# Fitting a minibinder to a zinicin-like metallopeptidase

An isoleucine, sitting beside an arginine on one of the target's helices, marks the centre of this site: a greasy side chain in largely charged company. The target is a zinicin-like metallopeptidase from Actinomycetes. Every structure and binding outcome here is a computed prediction, and none has been measured in the laboratory.

Target sequence: MWSRELANVDFLVEDVPPVPPRAETIPFSRLETEPGGRARIVVYRRPVEIRTKDTDETALLVHETVVEEVANLLGLEPESVDPES

Starting minibinder: SNEYEIALSNAKSPDEAIKILIKALEKAVKKMENPPKSKKDLEKKKKKAEKNLLGIQDEVINILAKSQGDISPEFEKLLSEFMKLSRKLNSLIQ

The two are predicted to dock like this:
Amino acid sequence: MWSRELANVDFLVEDVPPVPPRAETIPFSRLETEPGGRARIVVYRRPVEIRTKDTDETALLVHETVVEEVANLLGLEPESVDPES
Amino acid sequence: SNEYEIALSNAKSPDEAIKILIKALEKAVKKMENPPKSKKDLEKKKKKAEKNLLGIQDEVINILAKSQGDISPEFEKLLSEFMKLSRKLNSLIQ
């Protein structure tokens, strides 16, 4: 069931989030639906780089961000998506 | 309320805003370079510094989002200096 949903998910990168309507929380990513019913997970490069101290921490934050978006997409807890996190 | 927030509200350009945040980082680094003797007091100070660092980083990200990534060469230079200080403060918190 989950592998079918993930087969229709594209993973993309953009530099910065759009101008936020509420400036309370800095997004690292967004989830959007494309024409044709596919999902896109877009990760924002600049927020992730600024939050992290090196490339290893960047990679970890990207991984955690993607796991959370996938969990949200599937209606699951993050642990169900990546048990090792 | 954070001390830099008042100065930041008066900033008239992205360059001016990030300069204020650089000064806030410099102050935070100086505080962490003089640690308290107690392990408990040190951990409390590290948690406060971490909160402060996250807030300062969020403000830089907000500047970048509002510019939609269209930043001047001067801002890029200031951002590089900001990142050096941000990494230094991170290392002192660890």

That central pair is the target's Ile50 and Arg51. From the binder's third helix, Gln57 contacts both, Leu54 lies against Arg51, and Asp58 forms a salt bridge with Arg51 while touching target Ile26. Binder Ile61 covers target Ile26, Pro47 and Ile50, and Leu64 leans on target Arg46. From the binder's fourth helix, Glu76 pairs with Arg46, Met83 meets Ile50, and Arg87 and Asn90 rest against target Lys53.

Each variant edits the working design, meaning the best binder so far.

## 1. Q57L

Problem: Is the Q57L variant predicted to bind more tightly than the starting design?

Solution: No, predicted binding is far weaker. Binder Gln57 lies against target Ile50 and Arg51, hydrogen bonding to the Ile50 backbone and to Arg51. Leucine's side chain cannot make such bonds, which may explain why the variant has no reliable placement on the target.

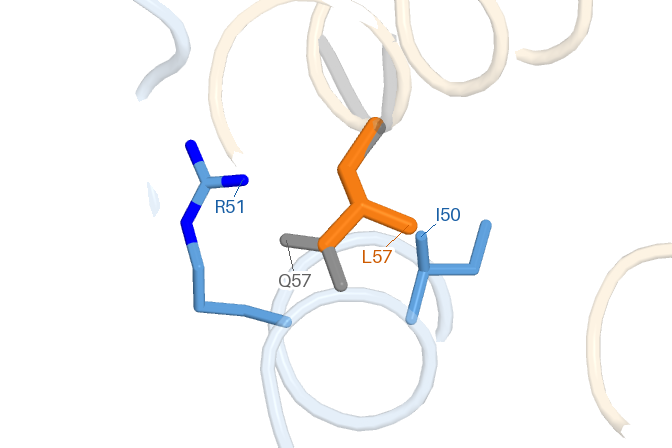
Q57L laid onto the earlier design's pose, with the old side chain gray, the new one orange, and target Ile50 and Arg51 blue. Here and below, any dashes link polar atoms that lie close in one sampled model; some don't hold up in repeat predictions, and the text doesn't count them.

## 2. Q57V

Problem: Could you check whether Q57V gives the target a stronger predicted partner?

Solution: No, a much weaker one is predicted, and its position on the target is uncertain. Valine is short and nonpolar, so it probably lacks both the reach and the hydrogen bonding that glutamine brings.

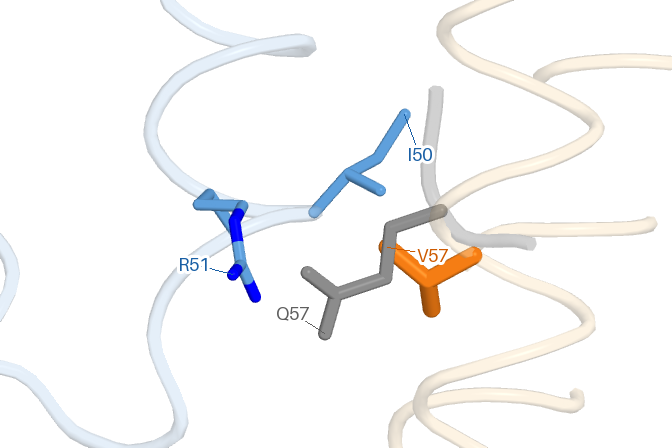
Q57V beside target Ile50 and Arg51.

## 3. S86N

Problem: What is the predicted binding consequence of S86N?

Solution: Improvement. On the binder's fourth helix, Ser86 only grazes target Ile50, whereas Asn86 hydrogen bonds to its backbone. The longer amide seems to span a gap that serine cannot. S86N joins the working design.

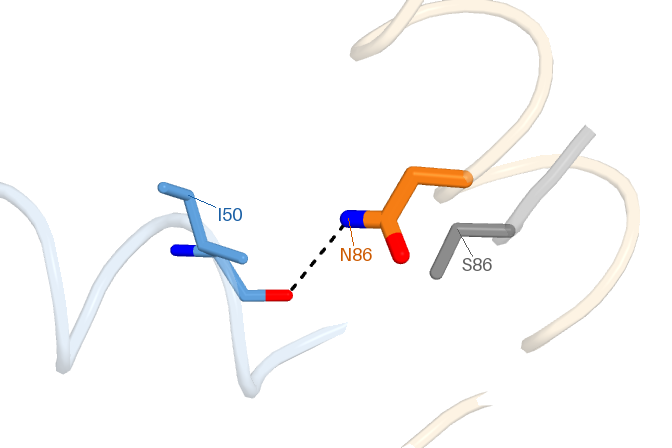
S86N beside target Ile50.

## 4. Q57D

Problem: How is Q57D expected to bind compared with the working design?

Solution: It is predicted to bind far more weakly. Binder Asp57 still touches target Ile50 but loses glutamine's hydrogen bonds and its contact with Arg51. Elsewhere in the binder, Asn86 loses its bond to Ile50 and Asn90 leaves target Lys53, although Arg87 gains bonds to the backbone of target Glu49 and Thr52. Aspartate's charge might look suited to an arginine, but it is probably too short, and it has no side-chain hydrogen to donate.

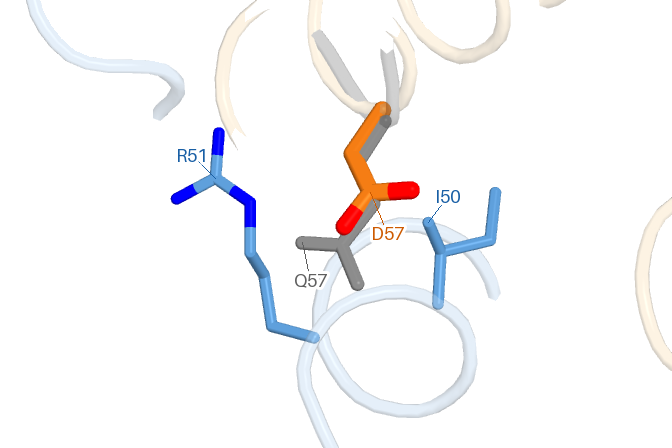
Q57D with target Ile50 and Arg51.

## 5. Q57V

Problem: With Asn86 now in the binder, is Q57V predicted to bind more tightly than the working design?

Solution: No, modelled binding is again far weaker. No dependable complex emerges, so the added asparagine apparently cannot stand in for Gln57's bonds to target Ile50 and Arg51.

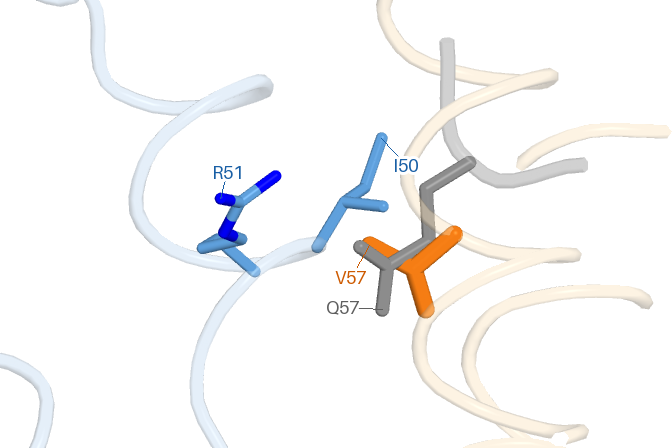
Q57V next to target Ile50 and Arg51.

## 6. V60F and N90E

Problem: Do V60F and N90E together give the target a stronger predicted partner?

Solution: No, a far weaker one is predicted, with no trustworthy placement. Beforehand, Val60 on the binder's third helix just brushes target Ile50, while Asn90 bonds to the backbone of target Arg51 and touches Lys53. Phenylalanine may crowd the interface, or glutamate may sit poorly near backbone oxygens, but this variant cannot separate the two.

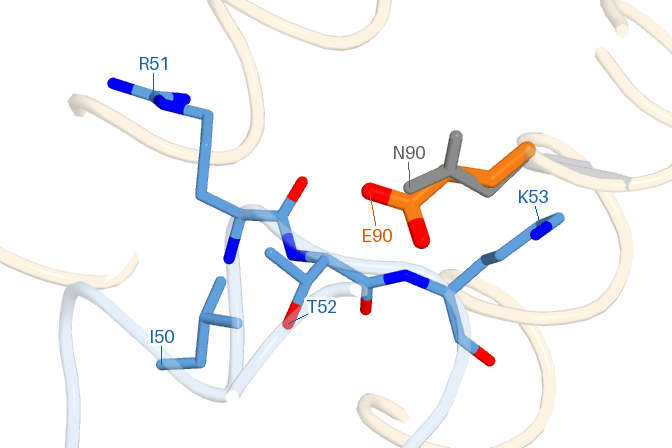
N90E laid onto the earlier design's pose, with target Ile50, Arg51, Thr52 and Lys53.

## 7. Q57M and K66V

Problem: Which word describes the predicted effect of Q57M with K66V?

Solution: Decline, and a large one. The binder, whose Gln57 holds target Ile50 and Arg51 and whose third-helix Lys66 rests on target Val19, can no longer be placed with confidence. Methionine has roughly glutamine's length without its amide. That loss fits the other results at position 57, though K66V may contribute.

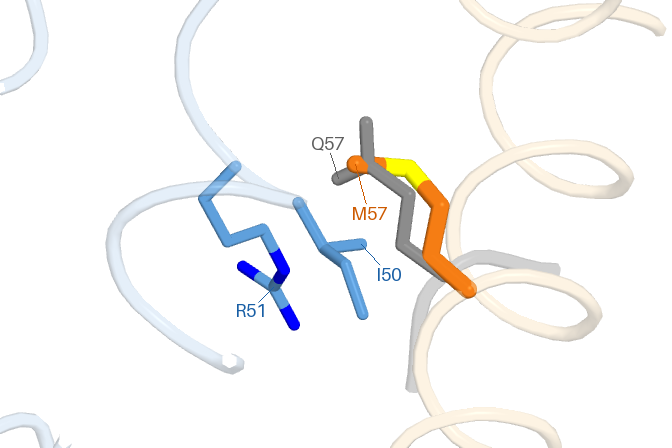
Q57M near target Ile50 and Arg51.

## 8. N90W

Problem: How does modelled binding of N90W compare with the working design?

Solution: It is predicted to bind about as well. Binder Trp90 gives up asparagine's bond to the target Arg51 backbone but stays against Lys53. That bond seems dispensable, or else the broad ring makes up for it. The working design keeps Asn90.

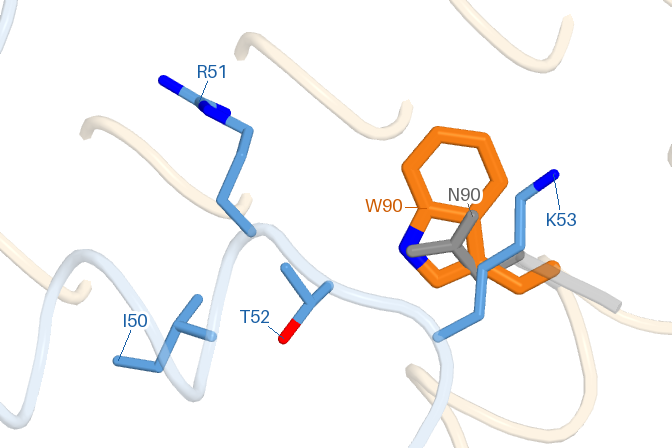
N90W with target Ile50, Arg51, Thr52 and Lys53.

## 9. N86K

Problem: Is N86K predicted to bind more tightly than the working design?

Solution: No, computed binding is much weaker. The edit removes the binder amide that bonds to the target Ile50 backbone, and no convincing arrangement remains. A long, positive lysine may fit badly so near target Lys53.

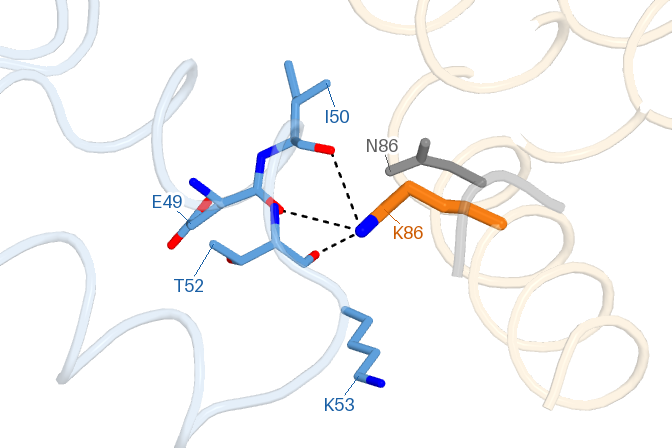
N86K with target Glu49, Ile50, Thr52 and Lys53.

## 10. L64Y

Problem: Could you check whether L64Y makes a stronger predicted partner?

Solution: No, a weaker one is predicted. Binder Leu64 leans on target Arg46, and Tyr64 keeps that contact while also reaching target Val16. The contacts alone do not explain the decline, though a rigid ring may fit less comfortably than leucine.

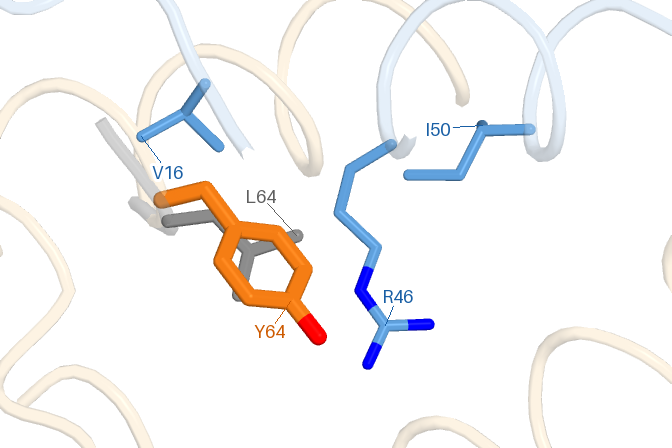
L64Y with target Val16, Arg46 and Ile50.

## 11. L54I and N90M

Problem: What do L54I and N90M do to predicted binding?

Solution: Improvement. Binder Ile54 only skims target Arg51, where leucine lies against it. Binder Met90 trades asparagine's backbone bond for broader packing along target Arg51, Thr52 and Lys53. A flexible nonpolar chain plausibly suits the carbon-rich parts of those residues, but neither edit is tested alone. Both enter the working design.

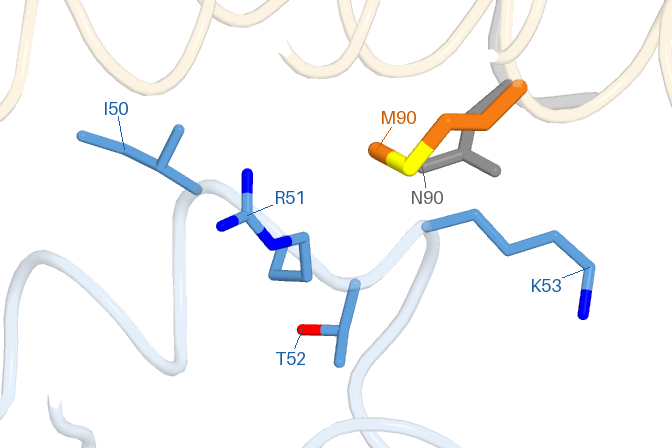
N90M with target Ile50, Arg51, Thr52 and Lys53.

## 12. K66F and M90R

Problem: How is the variant with K66F and M90R expected to bind?

Solution: It is predicted to bind much as the working design does. Binder Phe66 settles on target Val19, which Lys66 now hardly reaches. Replacing methionine, binder Arg90 still touches target Thr52 and Lys53, bonds to the Arg51 backbone and forms a salt bridge with target Glu57. The cost of drawing charged groups out of water may offset these gains. Neither edit is kept.

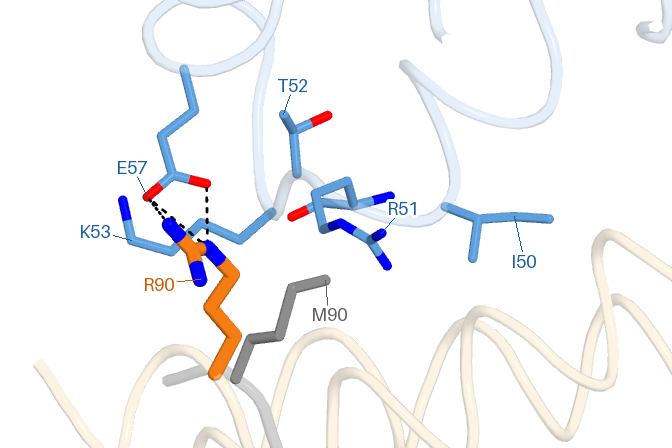
M90R with target Ile50, Arg51, Thr52, Lys53 and Glu57.

## 13. S91Y

Problem: Does S91Y tighten predicted binding?

Solution: No, predicted binding is essentially unchanged. Ser91, on the binder's fourth helix, has only a glancing contact with target Lys53, and tyrosine finds no lasting partner. The position seems peripheral, and serine stays.

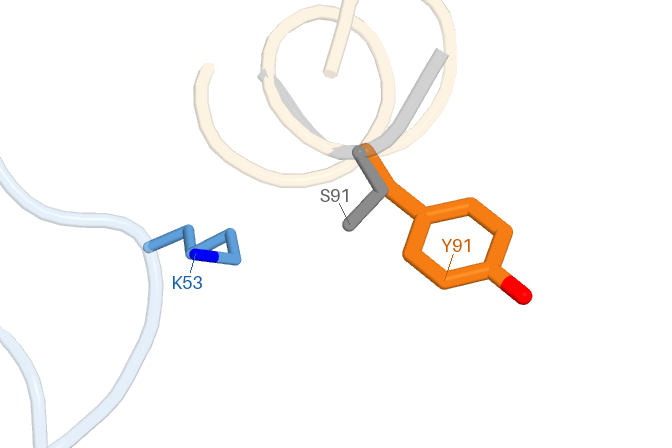
S91Y with target Lys53.

## 14. I61E

Problem: Would I61E give the target a stronger predicted partner?

Solution: No, a far weaker one is predicted. Binder Glu61 still touches target Ile26, Pro47 and Ile50 and adds a salt bridge with Arg51, while binder Asp58 loses contact with Ile26. Burying a charge in this nonpolar patch probably costs more than the salt bridge returns.

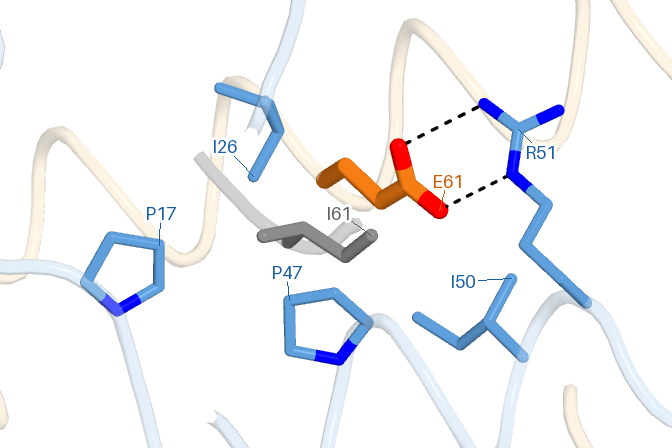
I61E among target Pro17, Ile26, Pro47, Ile50 and Arg51.

## 15. R87K

Problem: What is the predicted consequence of R87K?

Solution: None. Either side chain at binder position 87 rests against target Lys53, so these long, positive residues appear roughly interchangeable here. The working design retains Arg87.

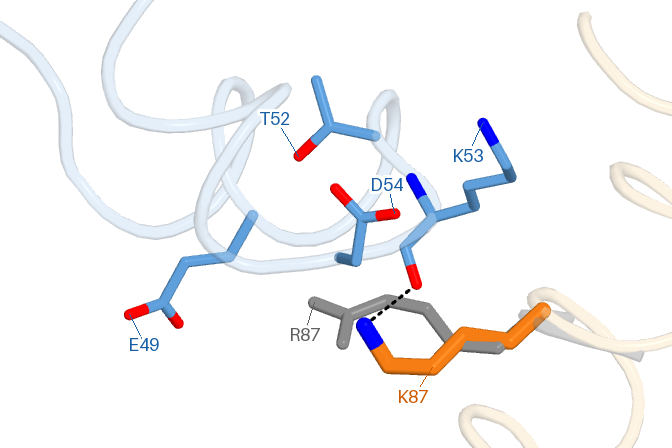
R87K with target Glu49, Thr52, Lys53 and Asp54.

## 16. N62Y

Problem: How is N62Y predicted to bind compared with the working design?

Solution: It is predicted to bind more tightly. Asn62, on the binder's third helix, scarcely meets target Pro20 and Ile26. Tyr62 lies against both and against target Arg22, and binder Ala65 gains contact with target Val19. The ring likely offers this loop a broad surface, well suited to proline and arginine. N62Y is carried forward.

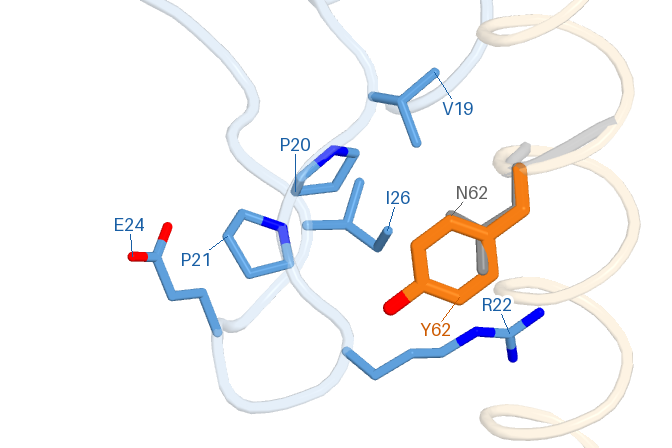
N62Y with target Val19, Pro20, Pro21, Arg22, Glu24 and Ile26.

## 17. L64F

Problem: Is L64F predicted to bind more tightly than the working design?

Solution: No, predicted binding is weaker. Binder Phe64 keeps leucine's contact with target Arg46 and adds Val16 and Ile50, so the contacts again leave the decline unexplained. Since tyrosine also does worse, the ring's bulk or shape is a likelier cause than tyrosine's hydroxyl. Leu64 stays.

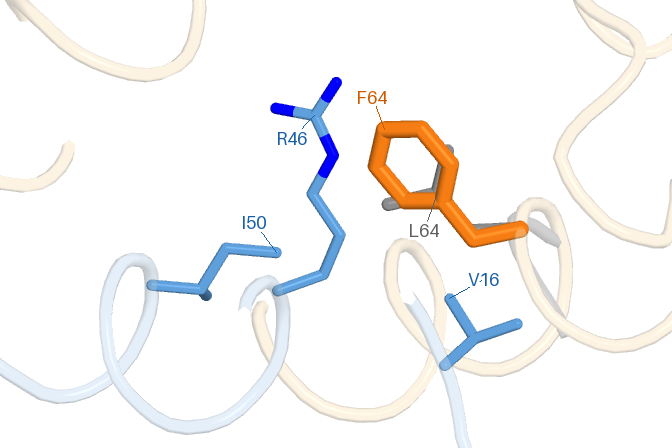
L64F with target Val16, Arg46 and Ile50.

## What this target asks of a binder

The best design overall carries L54I, N62Y, S86N and N90M. It is predicted to bind far better than the start, and its interface is modelled with confidence.

Final sequence: SNEYEIALSNAKSPDEAIKILIKALEKAVKKMENPPKSKKDLEKKKKKAEKNLIGIQDEVIYILAKSQGDISPEFEKLLSEFMKLNRKLMSLIQ

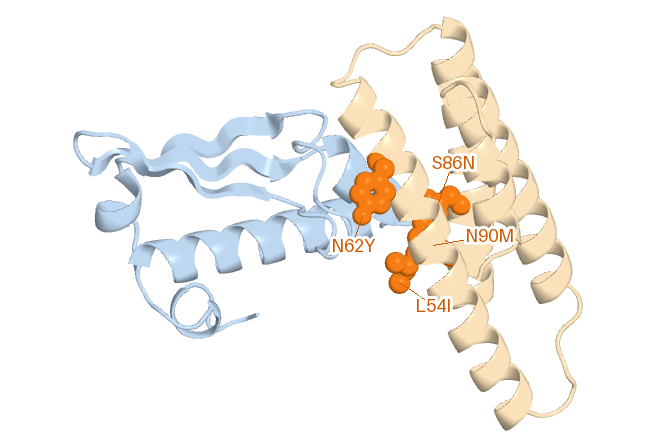
The final complex, with the target pale blue, the binder pale orange and side chains that differ from the start as orange spheres.

The predictions favor binder amides that reach the backbone of target Ile50: glutamine at position 57, which also bonds to Arg51, and asparagine at 86. Beside them they favor nonpolar Ile61 over target Ile26, Pro47 and Ile50, leucine at 64 against Arg46, and tyrosine at 62 on the loop around Pro20. Binder position 90 accepts several large side chains, with methionine favored in combination with Ile54.

The final model also has binder Met83 on target Ile50, and salt bridges from binder Asp58 and Glu59 to target Arg51 and Arg22 respectively, though no variant tests these positions.

The predictions disfavor nonpolar residues or aspartate at binder position 57, glutamate at 61, lysine at 86, aromatic rings at 64, and V60F combined with N90E. Extra contacts or a new salt bridge do not reliably help. What the predictions favor is hydrogen bonding to the Ile50 backbone, surrounded by well-fitted, mostly nonpolar packing.